Biochemist: A methionine at the very start of the target chain lies among several binder side chains. The target is FabG, the 3-oxoacyl-(acyl-carrier-protein) reductase.

Target sequence: MIRLAAERMSAGAPNAEGERGVIVSTASIAAYDGQIGQAAYAASKGGIVGMTLPIARELARSGIRVVTIAPGIFETPMMAALPKEAQESLGKMVPFPPRLGRPAEFASLVAEIVRNPMLNGEVIRLDGAIRMAPK

Starting minibinder: QDIFDIIAMIFSDADGNPVPPFDLTPDDFEVERDGSLVAATARLDEDSDLVVMLDEDTGTLLIAVQYGANEPFRLR

Predicted starting complex, target first:
Amino acid sequence: MIRLAAERMSAGAPNAEGERGVIVSTASIAAYDGQIGQAAYAASKGGIVGMTLPIARELARSGIRVVTIAPGIFETPMMAALPKEAQESLGKMVPFPPRLGRPAEFASLVAEIVRNPMLNGEVIRLDGAIRMAPK
Amino acid sequence: QDIFDIIAMIFSDADGNPVPPFDLTPDDFEVERDGSLVAATARLDEDSDLVVMLDEDTGTLLIAVQYGANEPFRLR
Repeated sequence: MIRLAAERMSAGAPNAEGERGVIVSTASIAAYDGQIGQAAYAASKGGIVGMTLPIARELARSGIRVVTIAPGIFETPMMAALPKEAQESLGKMVPFPPRLGRPAEFASLVAEIVRNPMLNGEVIRLDGAIRMAPK
Repeated sequence: QDIFDIIAMIFSDADGNPVPPFDLTPDDFEVERDGSLVAATARLDEDSDLVVMLDEDTGTLLIAVQYGANEPFRLR
């Protein structure tokens, strides 16, 4: 998927800064704090983490930046389907702020990555300092 | 996971209102599908497009900005 996006962006003209595009990949904190039963999921997300820097270096000559966000526990439609007690319990696991992450907070980080060209080849945990328990 | 649900998750608050700084909703996106790959493209400004890409088989999500966009993003 990253290769396809990079191919299409490379066909375009660069902007005034020499950029042709910015790619934001989505990993998960499970790449770091994988729980019992998540081995395959953690490996998949760990692959995204591990490839971020080498791909950013490969695409630098094309003026394409690559950054990865590893979100923690966020308000999503799937999360909203859980009982309120379960949602509150998950939020209490977050050291600060002790709540689920919000879509606007994710969008704000995406926007900062887009506008700030010195963000490149990095993986950013956006998770309120949560570290997931083993189970 | 539907691409429109993903867009709403990223760009909308709990009430369905667009969130800053993008102020985008699912209606702002043109969608293309090629097998398991879905690309949803919206205009950000006169020179750039925002693209949300999803692989429906794996759930892999990518958000990209393409500068110098004269045509919609294409999967093919």

How do they meet?

Structural biologist: The binder's fourth strand pairs with a target strand, while its first helix and its loops rest against neighbouring surfaces. All structures and outcomes here are computed, with no measurements behind them.

Biochemist: What comes of the binder substitutions Phe22→Tyr + Leu61→Gln + Val65→Trp + Leu75→Arg?

Structural biologist: This trial ranks far lower than the start. Originally, loop residue Phe22 lies against target Ala107, Val110 and Ala111, and Val65, in the pairing strand, meets target Val114. The variant has no reliable placement, so its contacts cannot explain the drop.

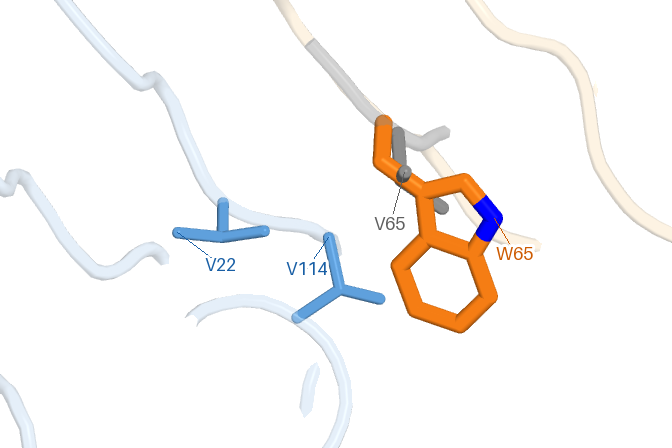
Val65→Trp is shown with the old side chain gray, the new one orange, and target Val22 and Val114 blue. These views use one predicted model apiece and draw its polar contacts as dashes; a bond that most other predictions lack is treated as absent in the text.

Biochemist: And Leu62→Val + Tyr67→Ser + Arg74→Glu + Leu75→Gln?

Structural biologist: Predicted binding is weaker. In the pairing strand, Val62 loses target Ile2 and Ile23, and little Ser67 keeps the backbone hydrogen bond to target Arg20 but none of tyrosine's packing. Loop positions 74 and 75 release target Arg8.

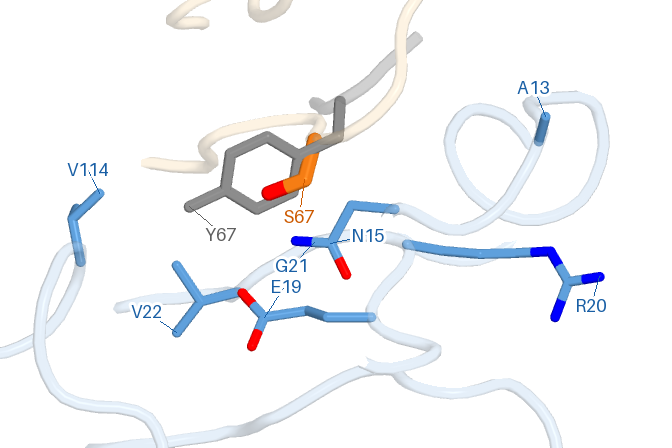
Tyr67→Ser beside target Asn15, Glu19 and Arg20.

Biochemist: What about Met9→Asn + Gln66→Trp?

Structural biologist: It ranks about level, so the parent stays. Helix position 9 gives up packing against target Thr76. Strand position 66 still touches target Met9 but loses its hydrogen bond to target Arg8.

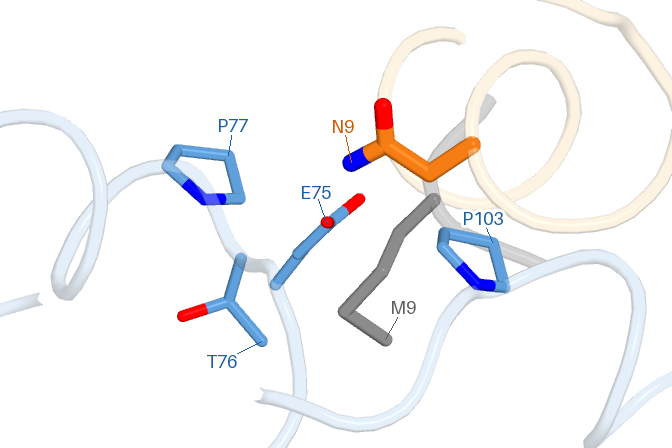
Met9→Asn near target Thr76, Pro77 and Pro103.

Biochemist: How does Ile10→Met + Leu61→Trp + Tyr67→Gln + Gly68→Ile fare?

Structural biologist: It is a far poorer predicted binder, with no dependable pose. The parent's Ile10 touches target Phe106, and its Tyr67 covers target Glu19 and Arg20. Replacing the flexible loop glycine might add strain, but no substitution is isolated.

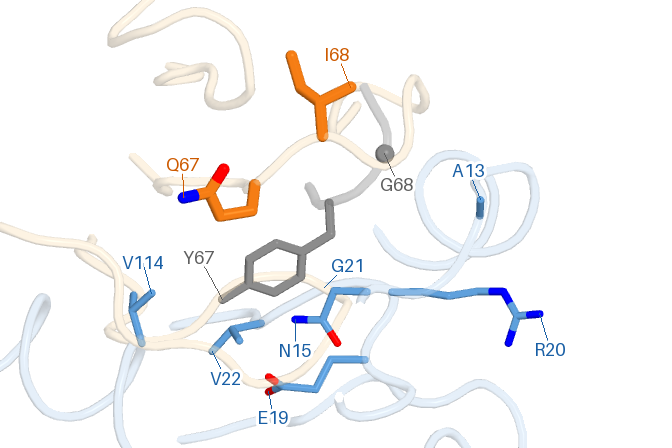
Tyr67→Gln + Gly68→Ile, overlaid on the parent's pose, near target Ala13, Glu19 and Arg20.

Biochemist: And Leu62→Pro + Ile63→Leu?

Structural biologist: Predicted affinity falls sharply, and no convincing complex emerges. The parent's Leu62 touches target Met1, Ile2 and Ile23, while its Ile63 pairs with target Val24. Proline restricts the backbone and lacks an amide hydrogen, so it plausibly distorts this strand.

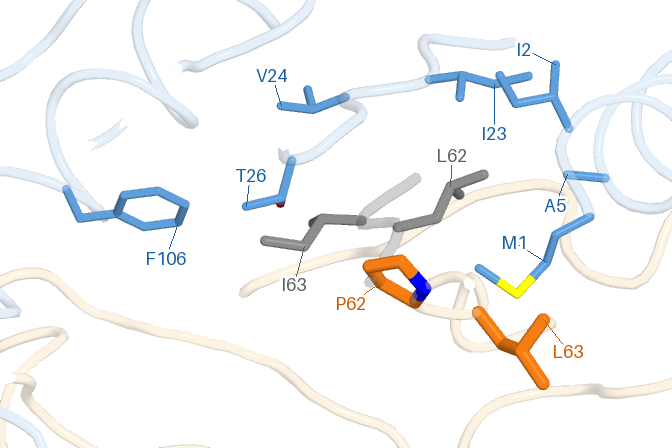
Leu62→Pro + Ile63→Leu, overlaid on the parent's pose, near target Met1, Ile23 and Val24.

Biochemist: What does Leu54→Phe + Thr60→Asp do?

Structural biologist: It ranks higher and becomes the parent. Strand position 60 trades packing against target Met1 for a salt bridge with target Lys45. That charge pairing is the likelier cause, since position 54 only grazes target Met1 either way.

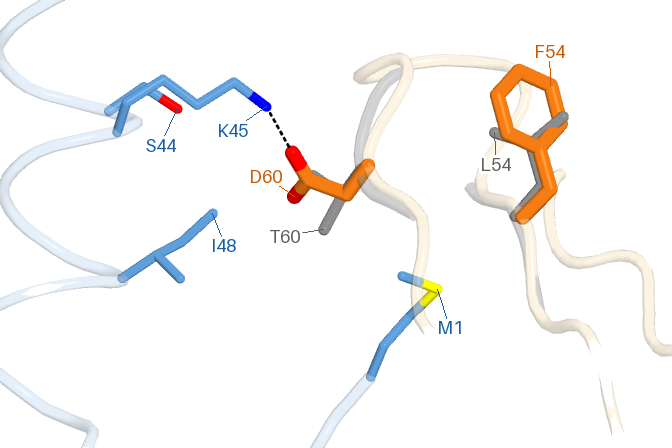
Leu54→Phe + Thr60→Asp near target Met1, Lys45 and Ile48.

Biochemist: And Leu62→Val + Tyr67→Arg?

Structural biologist: Predicted binding is stronger, and both carry forward. Arg67 keeps the backbone pairing, forms a salt bridge with target Glu19 and hydrogen-bonds to the backbone of target Val114. These gains probably outweigh the like charge of nearby target Arg65 and the reduced packing of binder Val62.

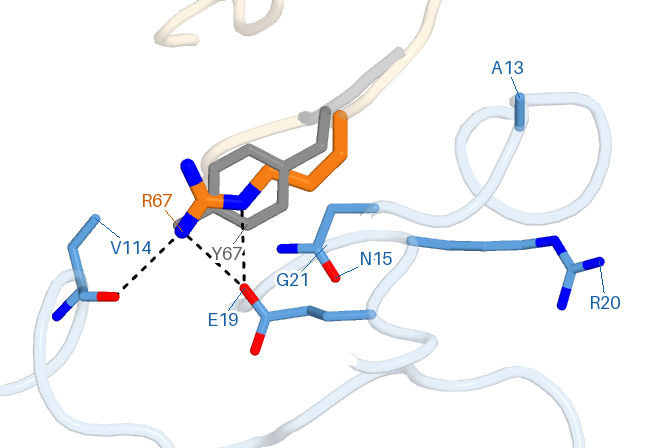
Tyr67→Arg beside target Glu19, Arg20 and Val114.

Biochemist: How about Phe22→Val + Asp60→Leu?

Structural biologist: The pair is predicted to impair binding severely. The pose shifts, and the smaller Val22 loses target Val110 and Ala111. Leu60 touches target Met1 and Ile48 but, being uncharged, cannot keep the salt bridge.

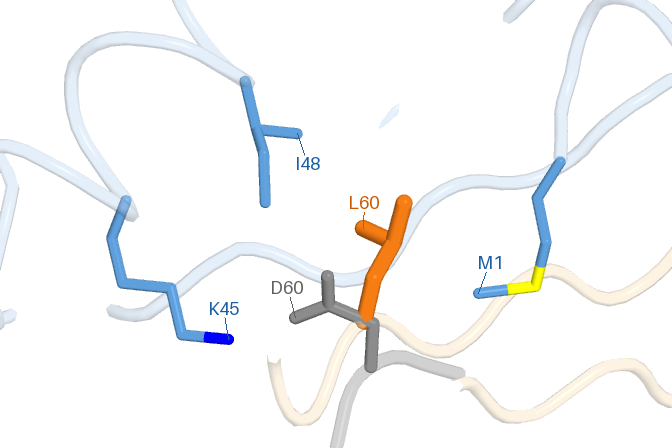
Asp60→Leu near target Met1, Lys45 and Ile48.

Biochemist: And Asp5→Glu + Ile6→Val?

Structural biologist: Predicted affinity is essentially unchanged, and the parent stays. Both helix substitutions are conservative, and neither position holds a steady target contact before or after.

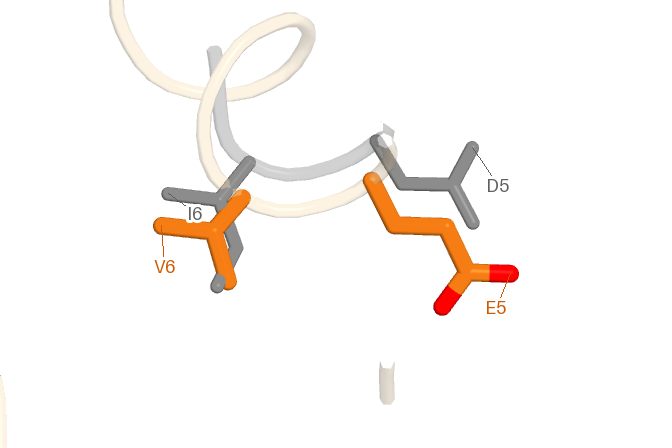
Asp5→Glu + Ile6→Val, with no target residue close enough to draw.

Biochemist: What follows from Phe54→Trp + Val65→Ser?

Structural biologist: It ranks far lower, without a trustworthy pose. The parent's Val65 nestles against target Val22 and Val114, a nonpolar patch that probably suits serine poorly. Extra bulk at position 54, in the third strand, could also contribute.

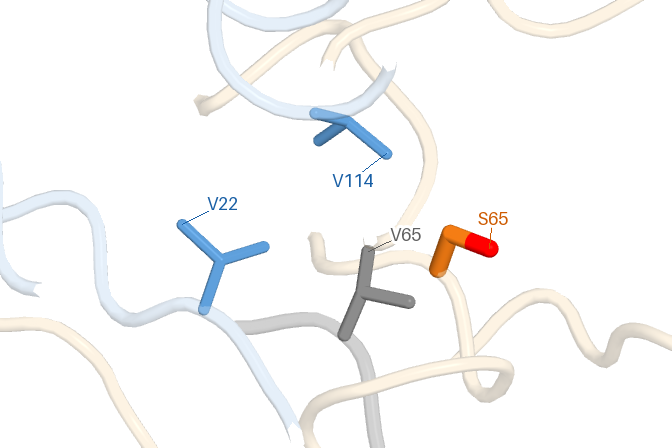
Val65→Ser, overlaid on the parent's pose, beside target Val22 and Val114.

Biochemist: And Pro21→Asn + Phe22→Gln + Asp60→Glu + Val62→Thr?

Structural biologist: Predicted affinity falls. The now polar loop positions 21 and 22 let go of the nonpolar target helix, while Thr62 still meets target Met1. Glu60 keeps the charge yet loses the bridge to target Lys45, suggesting that length matters too.

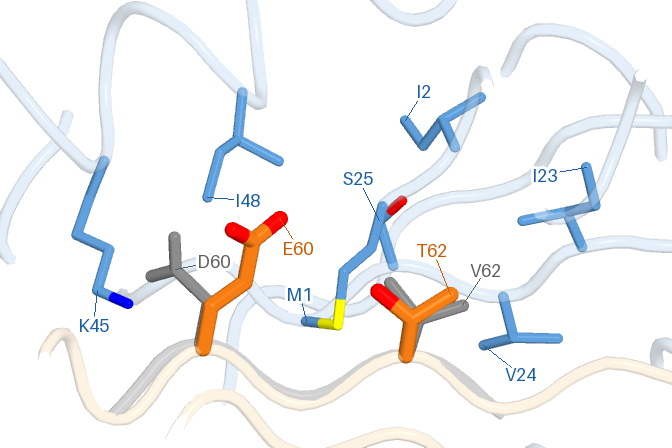
Asp60→Glu + Val62→Thr near target Met1, Ile23 and Lys45.

Biochemist: What about Ile7→Leu + Met9→Ser + Val31→Ile + Met53→Leu?

Structural biologist: This is a better predicted binder and the new parent. Ser9 keeps target Thr76 but loses Pro103, Leu53 loosens its strand's hold on target Met1 and Leu4, and positions 7 and 31 remain without steady contacts. That hardly explains the gain, though new packing elsewhere, including binder Ile63 against target Phe106, may help.

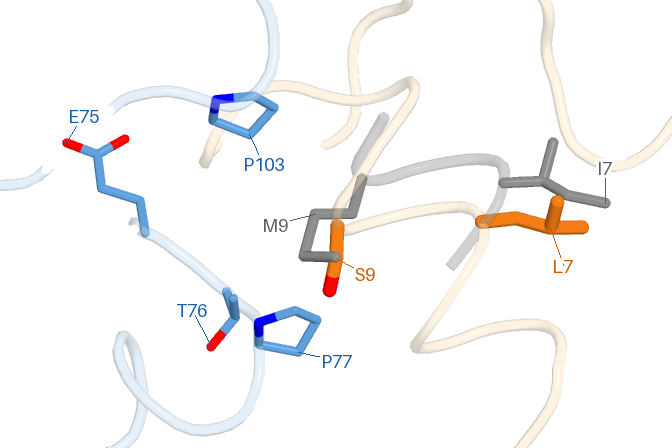
Ile7→Leu + Met9→Ser with target Thr76, Pro77 and Pro103.

Biochemist: And Asn70→Thr + Arg76→Asn?

Structural biologist: The ranking hardly moves, so neither is kept. Both are peripheral loop positions: before and after, 70 has no lasting contact and 76 merely brushes target Arg8.

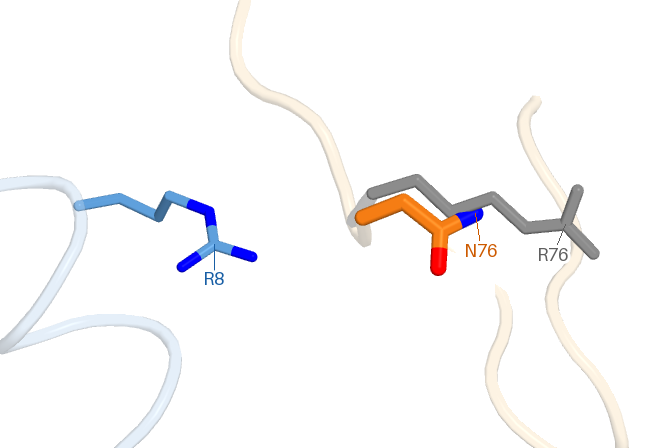
Arg76→Asn near target Arg8.

Biochemist: How does Pro20→Met + Arg74→Asp compare?

Structural biologist: Predicted binding is much weaker. Asp74 adds a salt bridge to its backbone bond with target Arg8, but binder Phe22 slips off target Ala107 and Val110 toward Val114. Pro20 scarcely meets the target, so its rigidity may serve to position that loop.

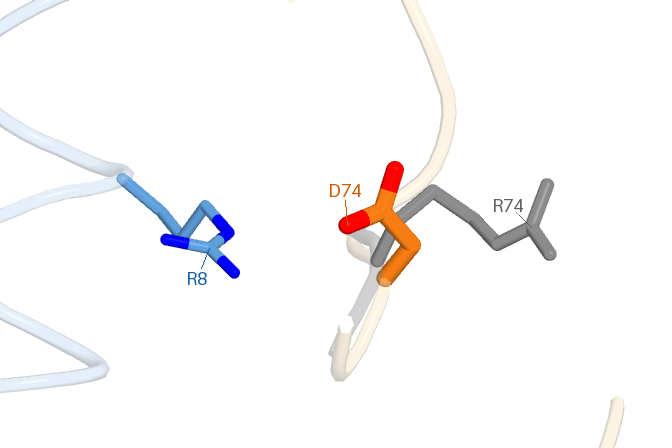
Arg74→Asp beside target Arg8.

Biochemist: And Phe22→Val + Leu61→Thr + Arg67→His + Phe73→Val?

Structural biologist: This trial ranks far lower. Val22 loses the target helix, Thr61 keeps only its backbone pairing with target Thr26, and loop residue Val73 loses target Ala5. His67 offers target Glu19 a hydrogen bond in place of the salt bridge. Any of these losses could matter.

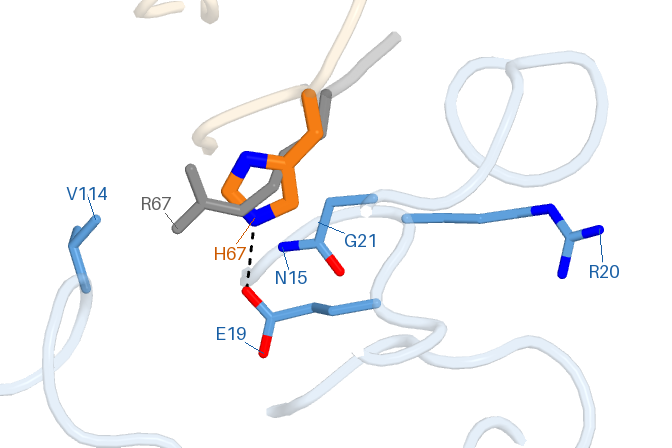
Arg67→His beside target Asn15, Glu19 and Arg20.

Biochemist: What of Ser9→Ile + Val65→Trp?

Structural biologist: It is a poorer predicted binder. Position 9 moves from target Thr76 to Pro77. Trp65 spreads onto target Glu19 and Gly21, while binder Arg67 loses its salt bridge, perhaps crowded out by the large ring.

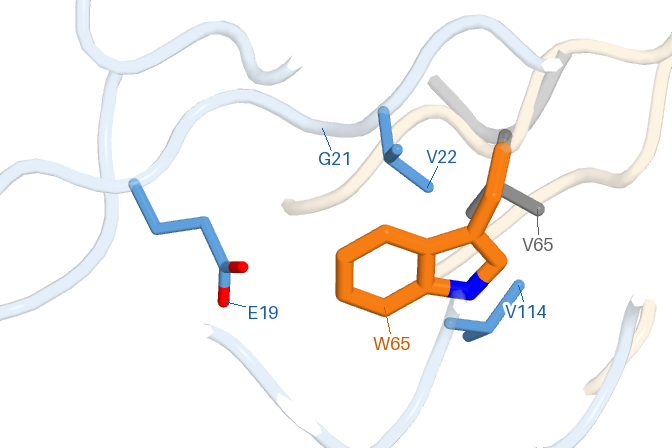
Val65→Trp among target Glu19, Gly21, Val22 and Val114.

Biochemist: And Leu37→Val + Arg74→Trp?

Structural biologist: Together they are predicted to impair binding. In the second strand, the shorter Val37 only skims target Met1, where leucine packs. Trp74 adds packing against target Ala5, Arg8 and Met9, but may displace binder Phe73, which loses that alanine.

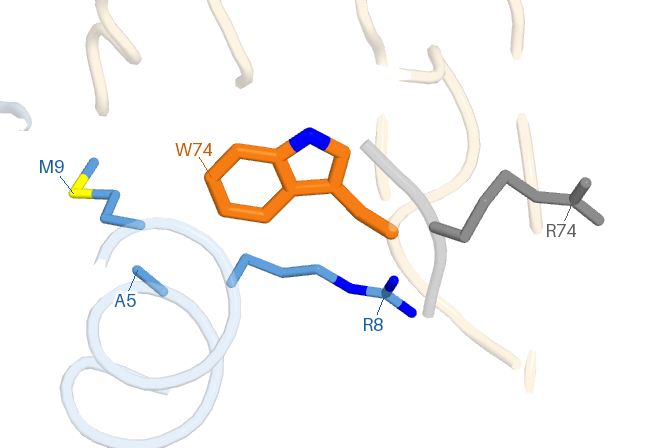
Arg74→Trp beside target Ala5, Arg8 and Met9.

Biochemist: Which design is best overall?

Structural biologist: The one carrying Ile7→Leu + Met9→Ser + Val31→Ile + Met53→Leu + Leu54→Phe + Thr60→Asp + Leu62→Val + Tyr67→Arg. It ranks far higher than the start, with a confidently predicted interface.

Final sequence: QDIFDILASIFSDADGNPVPPFDLTPDDFEIERDGSLVAATARLDEDSDLVVLFDEDTGDLVIAVQRGANEPFRLR

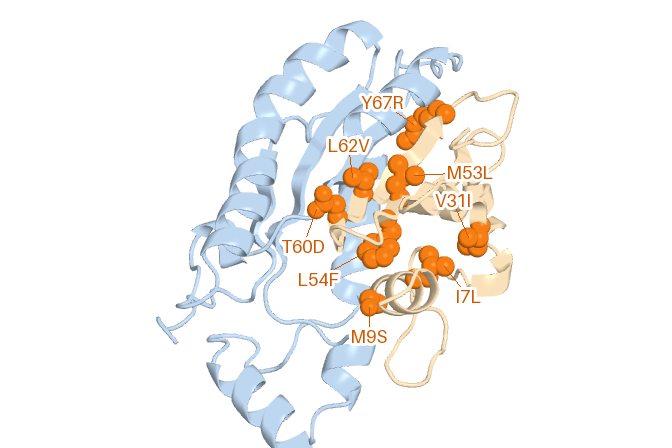
The final complex, with the target pale blue, the binder pale orange and side chains that differ from the start as orange spheres.

Biochemist: So what does this target want from a binder?

Structural biologist: The predictions favor a regular strand whose positions 61, 63, 65 and 67 pair with the backbone of target Thr26, Val24, Val22 and Arg20. They favor nonpolar Ile63 and compact Val65 in its middle, flanked by charges: Asp60 for target Lys45 and Arg67 for target Glu19. Around that strand, they favor Phe22, following two prolines, against the target helix, Leu37 against target Met1, and Phe73 against target Ala5 and Arg8.

Because the substitutions come in groups, these individual roles are inferences. Still, the predictions argue against proline in the pairing strand, a small or polar residue at 22, and serine or tryptophan at 65, and against buying a new contact at the cost of the packing at 22 or the salt bridges at 60 and 67.